Scientist: The target is the Hpt domain-containing protein from Aestuariicella hydrocarbonica.

Target sequence: MQSAVLEEFRRCADPYVEELSVAIAGQDRSGVRALAHKLKSSCRAIGASALGDQCEVLEQLAEDGSWDKLQALELRVQLLMAKVIEAIDAVVDA

Starting minibinder: SEEDKKFFEEIIEEIENIIEDAKQIIENINLLNLVIEEGRKKGKDLEEVISNIEILLKGIIALIEDIKKDIKKIKEKVKKYYERKRR

Colleague: All the structures and binding effects we discuss are computed predictions, not measurements.

Scientist: Do the binder mutations F8L, L63D and K72Q make it less effective at binding?

Colleague: No, it is predicted to be far more effective, and this variant becomes the parent. The starting design has no reliable placement on the target. Now D63, on the binder's second helix, forms a salt bridge with target K69, while L8 and Q72 make no lasting contact. The charge pair plausibly anchors the binder, though the three mutations cannot be separated.

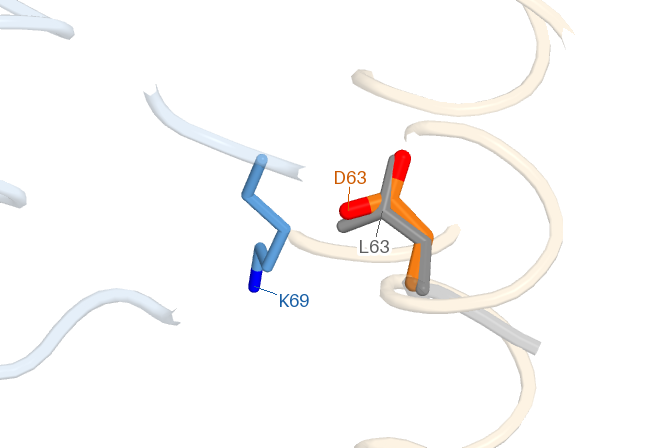
L63D is shown beside target K69, with the old side chain gray, the new one orange and target residues blue. The close-ups each come from a single predicted structure, whose polar contacts are dashed; the discussion ignores those that don't recur across predictions.

Scientist: Is the variant with K5I, E27K and I36V, all in the first helix, worse than the parent?

Colleague: Yes, far worse in the prediction, with no convincing bound arrangement. In the parent, E27 lies against target R76, while K5 and I36 have no consistent target partner. Lysine at 27 may repel that arginine.

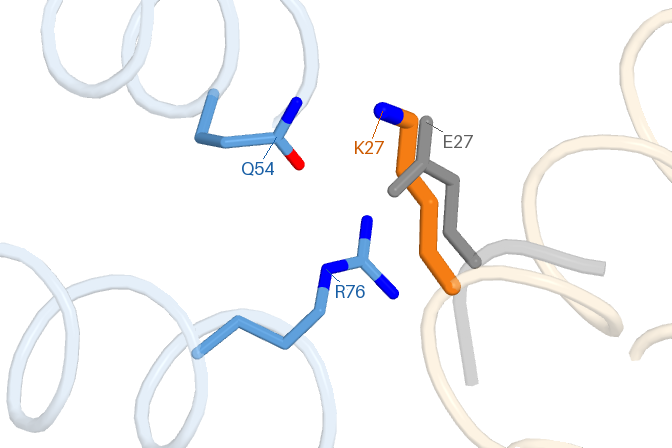
E27K is shown with target Q54 and R76.

Scientist: Is a variant with E27D, N28L and L56Q worth synthesizing for tighter binding?

Colleague: No, it is expected to bind far worse, and its placement becomes uncertain. The parent's N28 hydrogen-bonds to target R76, which a leucine side chain cannot do. Aspartate shortens the reach from binder position 27 to that arginine, and glutamine puts a polar group where the second helix's L56 meets target L75. Any of these could contribute.

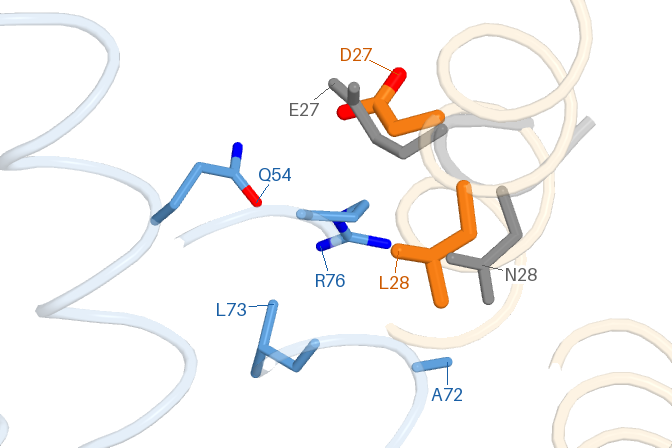
E27D and N28L are overlaid on the parent's pose near target Q54, A72, L73 and R76.

Scientist: Do N28V and D63Q leave binding unchanged?

Colleague: No, predicted binding drops sharply, and no clear complex emerges. Valine cannot replace N28's hydrogen bond to target R76, and neutral glutamine cannot keep D63's salt bridge to target K69. Each binder helix probably loses a polar anchor.

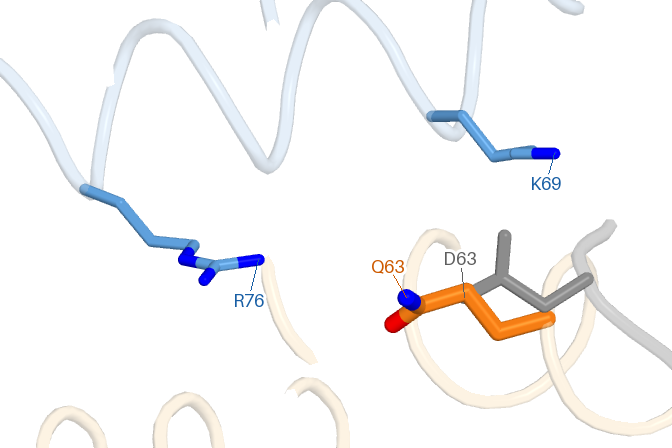
D63Q is shown with target K69 and R76.

Scientist: Do Q24R and I55P render the binder less effective?

Colleague: Yes, much less, by prediction, leaving no dependable binding mode. The parent's Q24 hydrogen-bonds to target R76, and its I55 rests against target Q71, A72 and L75. Arginine may repel R76, while proline, lacking a backbone hydrogen-bond donor, may distort the second helix.

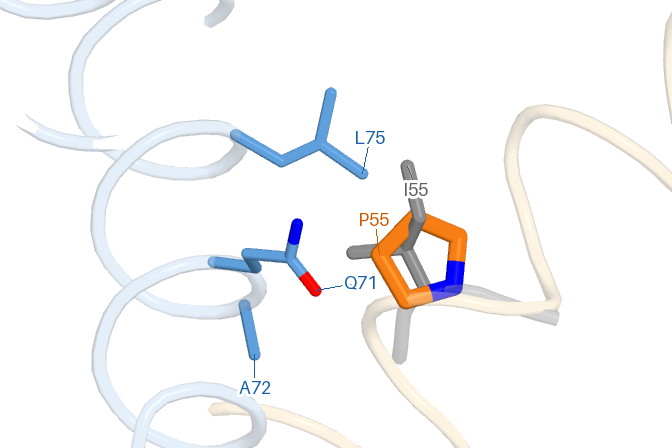
I55P is overlaid on the parent's pose beside target Q71, A72 and L75.

Scientist: Is the L56K and K58A variant a worse binder than the parent?

Colleague: Yes, it is computed to be far worse and cannot be placed reliably. Binder L56 makes a nonpolar contact with target L75, where a charge is probably unwelcome. Alanine also removes the binder lysine that lies against the acidic target D68.

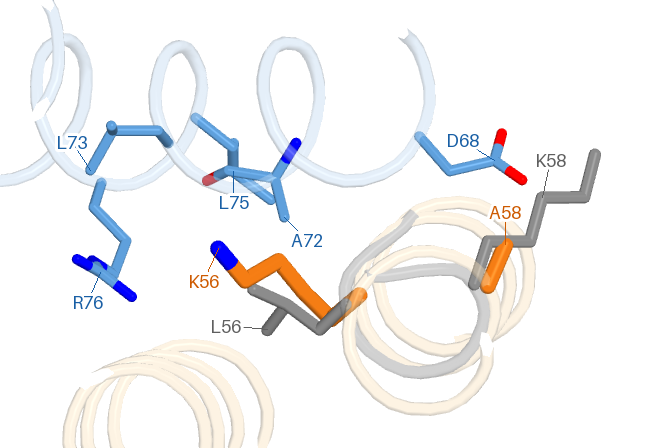
L56K and K58A are overlaid on the parent's pose near target D68, A72, L75 and R76.

Scientist: If I want tighter binding, should I make Q24E with E27R?

Colleague: No, it is predicted to bind worse, though it still docks. Binder position 24 trades its hydrogen bond with target R76 for a salt bridge. Position 27 still touches R76 but now brings a positive charge close to it. That repulsion may outweigh the new attraction.

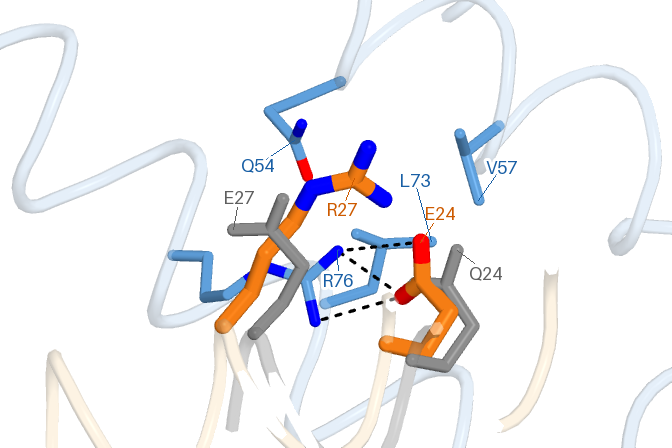
Q24E and E27R are shown with target Q54, V57, L73 and R76.

Scientist: Does binding stay the same with E13N, G39A and R84E?

Colleague: No, modelled binding goes down. Binder positions 13 and 39, in the first helix, and 84, in the second, make no persistent target contact before or after, so the contacts do not explain the loss.

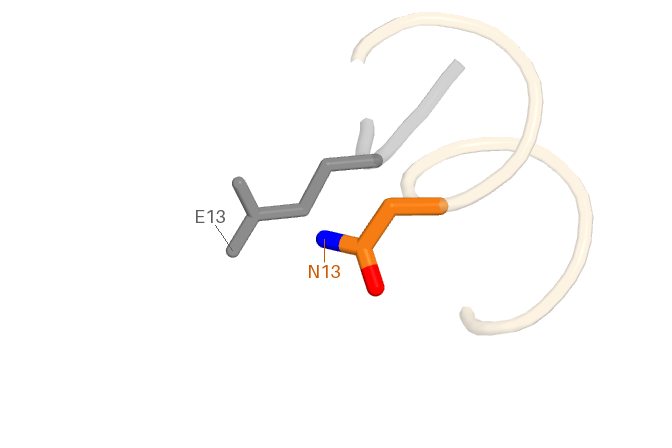
E13N is shown with no target residue close enough to draw.

Scientist: Do L31E, G59A and A62E weaken binding?

Colleague: Yes, greatly in the prediction, and the binder finds no settled position. The parent's L31 lies against target R76 and L79, its G59 grazes target D68, K69 and A72, and its A62 meets K69. Glutamate may be too polar beside L79 or too large at 62, despite the nearby positive charges, but no mutation is isolated.

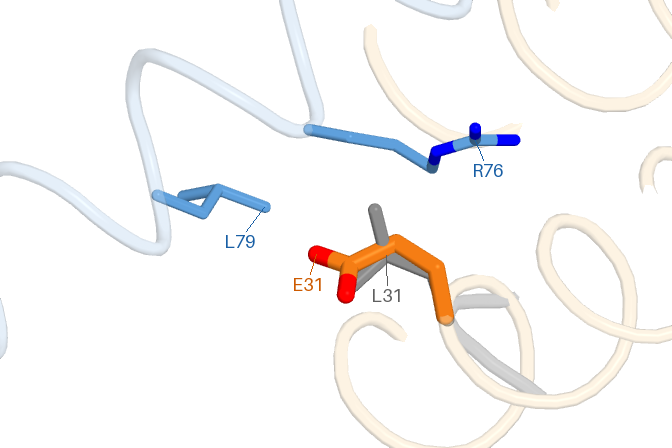
L31E is overlaid on the parent's pose beside target R76 and L79.

Scientist: Does the variant with N52H and I55M bind worse than the parent?

Colleague: Yes, far worse as modelled, with no trustworthy complex. Both second-helix residues touch target L75 in the parent, and I55 also meets target Q71 and A72. Methionine is still nonpolar, so shape may be the issue: either its unbranched chain or histidine's ring could fit poorly.

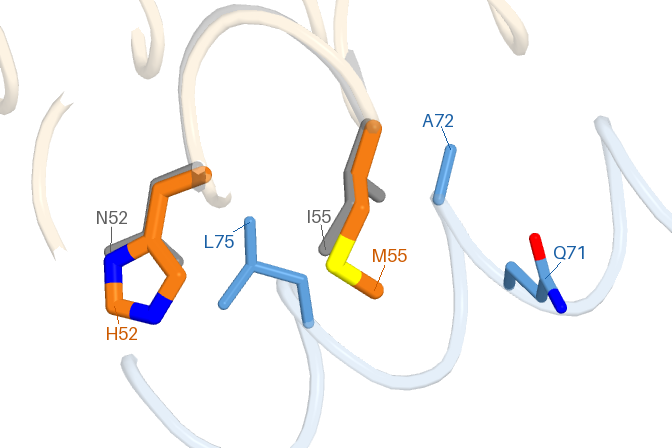
I55M and N52H are shown with target Q71, A72 and L75.

Scientist: Is the combination of Q24D, N52R and K58Y worth making?

Colleague: No, it is expected to bind far worse and loses its defined placement. Aspartate may be too short to reproduce Q24's hydrogen bond to target R76. Arginine and tyrosine bring bulky groups to the contacts with target L75 and D68, and tyrosine removes a positive charge beside D68. The cause could be shared.

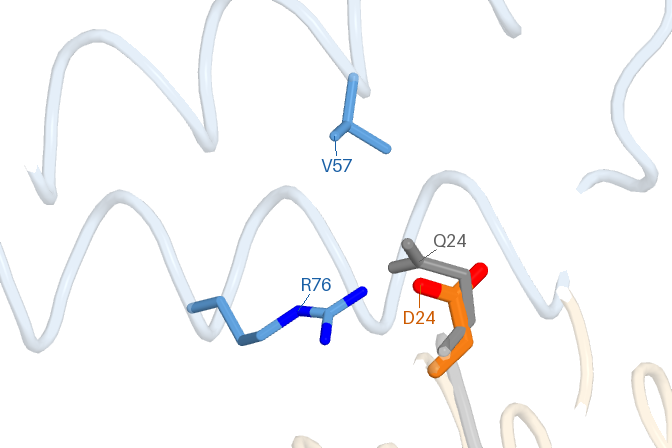
Q24D is shown with target V57 and R76.

Scientist: Is binding unaffected by N28T and L56N?

Colleague: No, computed binding falls steeply, and the docking becomes unreliable. Threonine may not reach target R76 as N28 does, and asparagine offers target L75 less nonpolar surface than leucine. Both binder positions look sensitive, although neither has changed alone.

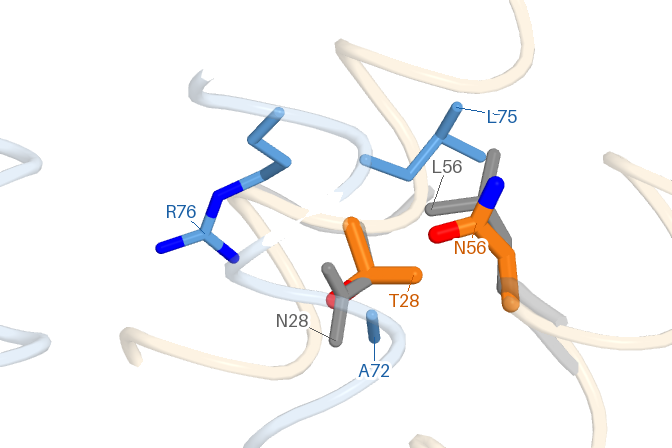
N28T and L56N are overlaid on the parent's pose near target A72, L75 and R76.

Scientist: Do L34E, G59A and K68A make the binder less effective?

Colleague: No, it is predicted to be about equally effective, so the parent stays. Binder position 34, previously without a stable partner, gains a salt bridge to target K83. Binder A59 only brushes the target, as glycine does, and binder position 68 stays unengaged. Target L75 loses binder I55 but gains L31. The effects may cancel, and there seems to be room for a methyl group at 59.

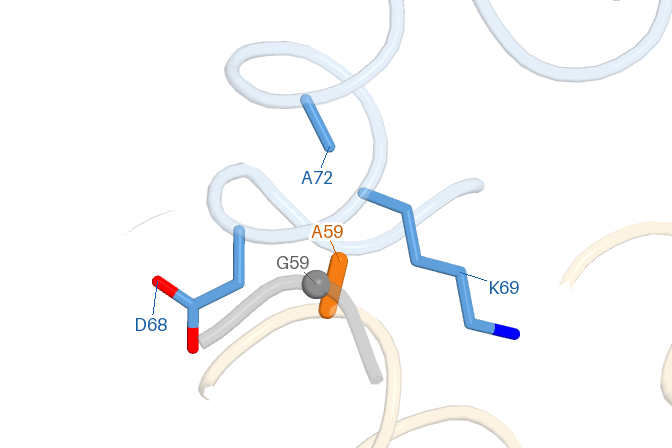
G59A is shown with target D68, K69 and A72.

Scientist: Is the E16D and I60A variant worse than the parent?

Colleague: No, it is predicted to bind better, and it becomes the parent. Neither position, one on each binder helix, holds a target contact before or after. Elsewhere, binder Q24 gains a backbone hydrogen bond to target R76, and binder L34 settles against target K83. A small adjustment of the helices might be responsible.

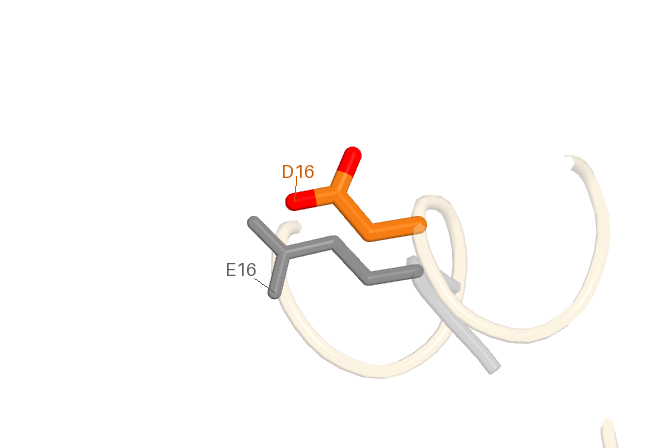
E16D is shown with no target residue near enough to draw.

Scientist: Would G59V with A62E be worth synthesizing for tighter binding?

Colleague: No, predicted binding is far worse, with no credible bound arrangement. The parent's G59 skims target D68, K69 and A72, and its A62 sits against K69. Larger side chains may crowd this close approach, and glutamate might also repel D68. A62E appears in both heavy losses at this spot, but never alone.

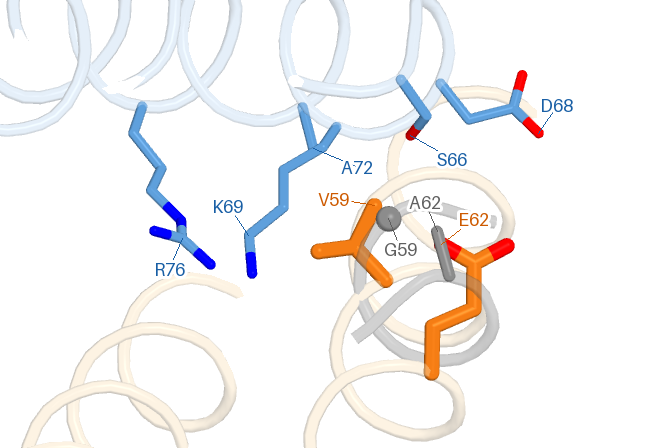
G59V and A62E are shown with target S66, D68, K69, A72 and R76.

Scientist: Do E2K, K5I and L31A leave binding unchanged?

Colleague: No, predicted binding goes up, and all three are carried forward. Binder positions 2 and 5 have no regular target contact either way. A31 keeps leucine's contact with target R76 but gives up L79, while binder L56 gains target A72. The smaller side chain may let the binder seat more closely, though the other mutations could contribute.

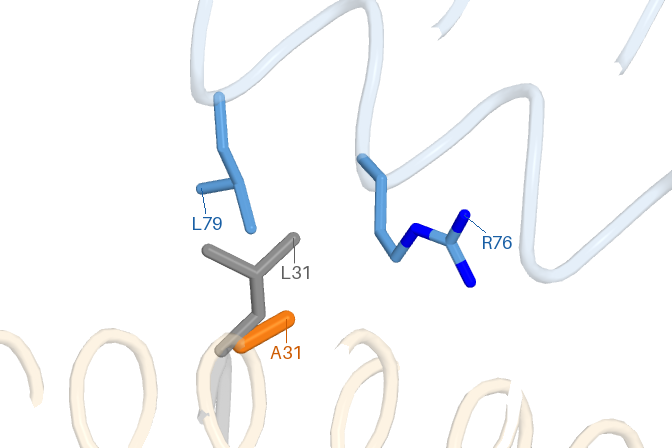
L31A is shown with target R76 and L79.

Scientist: Is the binder less effective with E14A, N52K and R84E?

Colleague: No, it is about as effective in the prediction, and the parent is kept. Binder K52 lies against target L75 as asparagine does, perhaps through its flexible hydrocarbon stem. Binder positions 14 and 84 remain without a firm contact.

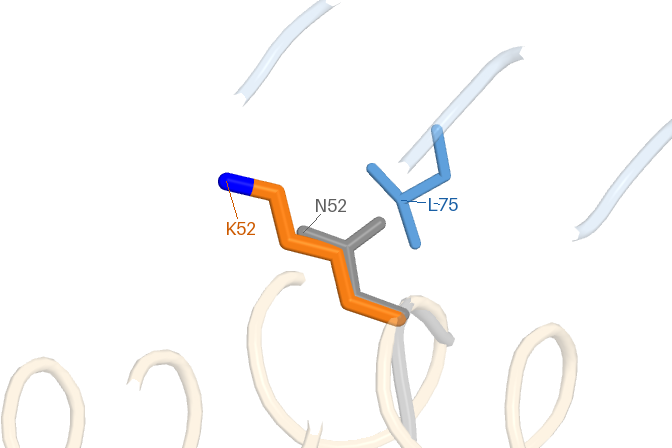
N52K is shown with target L75.

Scientist: Which design is best overall?

Colleague: The one carrying E2K, K5I, F8L, E16D, L31A, I60A, L63D and K72Q. It is predicted to bind far better than the start, with a confidently modelled interface.

Final sequence: SKEDIKFLEEIIEEIDNIIEDAKQIIENINALNLVIEEGRKKGKDLEEVISNIEILLKGAIADIEDIKKDIQKIKEKVKKYYERKRR

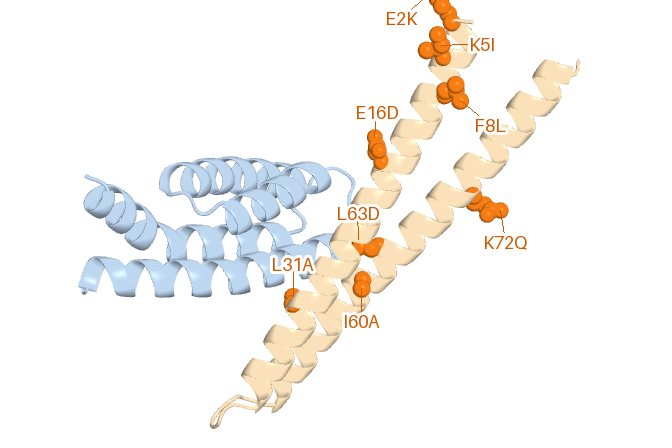
The final complex shows the target in pale blue and the binder in pale orange, with side chains that differ from the start as orange spheres.

Scientist: What does this target want from a binder?

Colleague: The predictions favor polar partners for target K69 and R76, with nonpolar packing between them. K69 takes salt bridges from the acidic binder residues D21, D63 and D66. R76 takes hydrogen bonds from the binder amides Q24 and N28, with E27 and a small A31 alongside, and Q24 also touches target V57. Binder I55 and L56 cover target A72 and L75 with branched hydrophobic side chains. Binder position 52 accepts asparagine or lysine against L75, and binder K58 lies against target D68.

They also favor small residues where the binder passes close to K69: glycine or alanine at 59, and alanine at 62. They disfavor variants with positive charge at binder positions 24 or 27, replacements for N28 or I55, polar residues at 56, glutamate at 62, or loss of the acid at 63. Since every variant combines mutations, these preferences for single positions are inferences.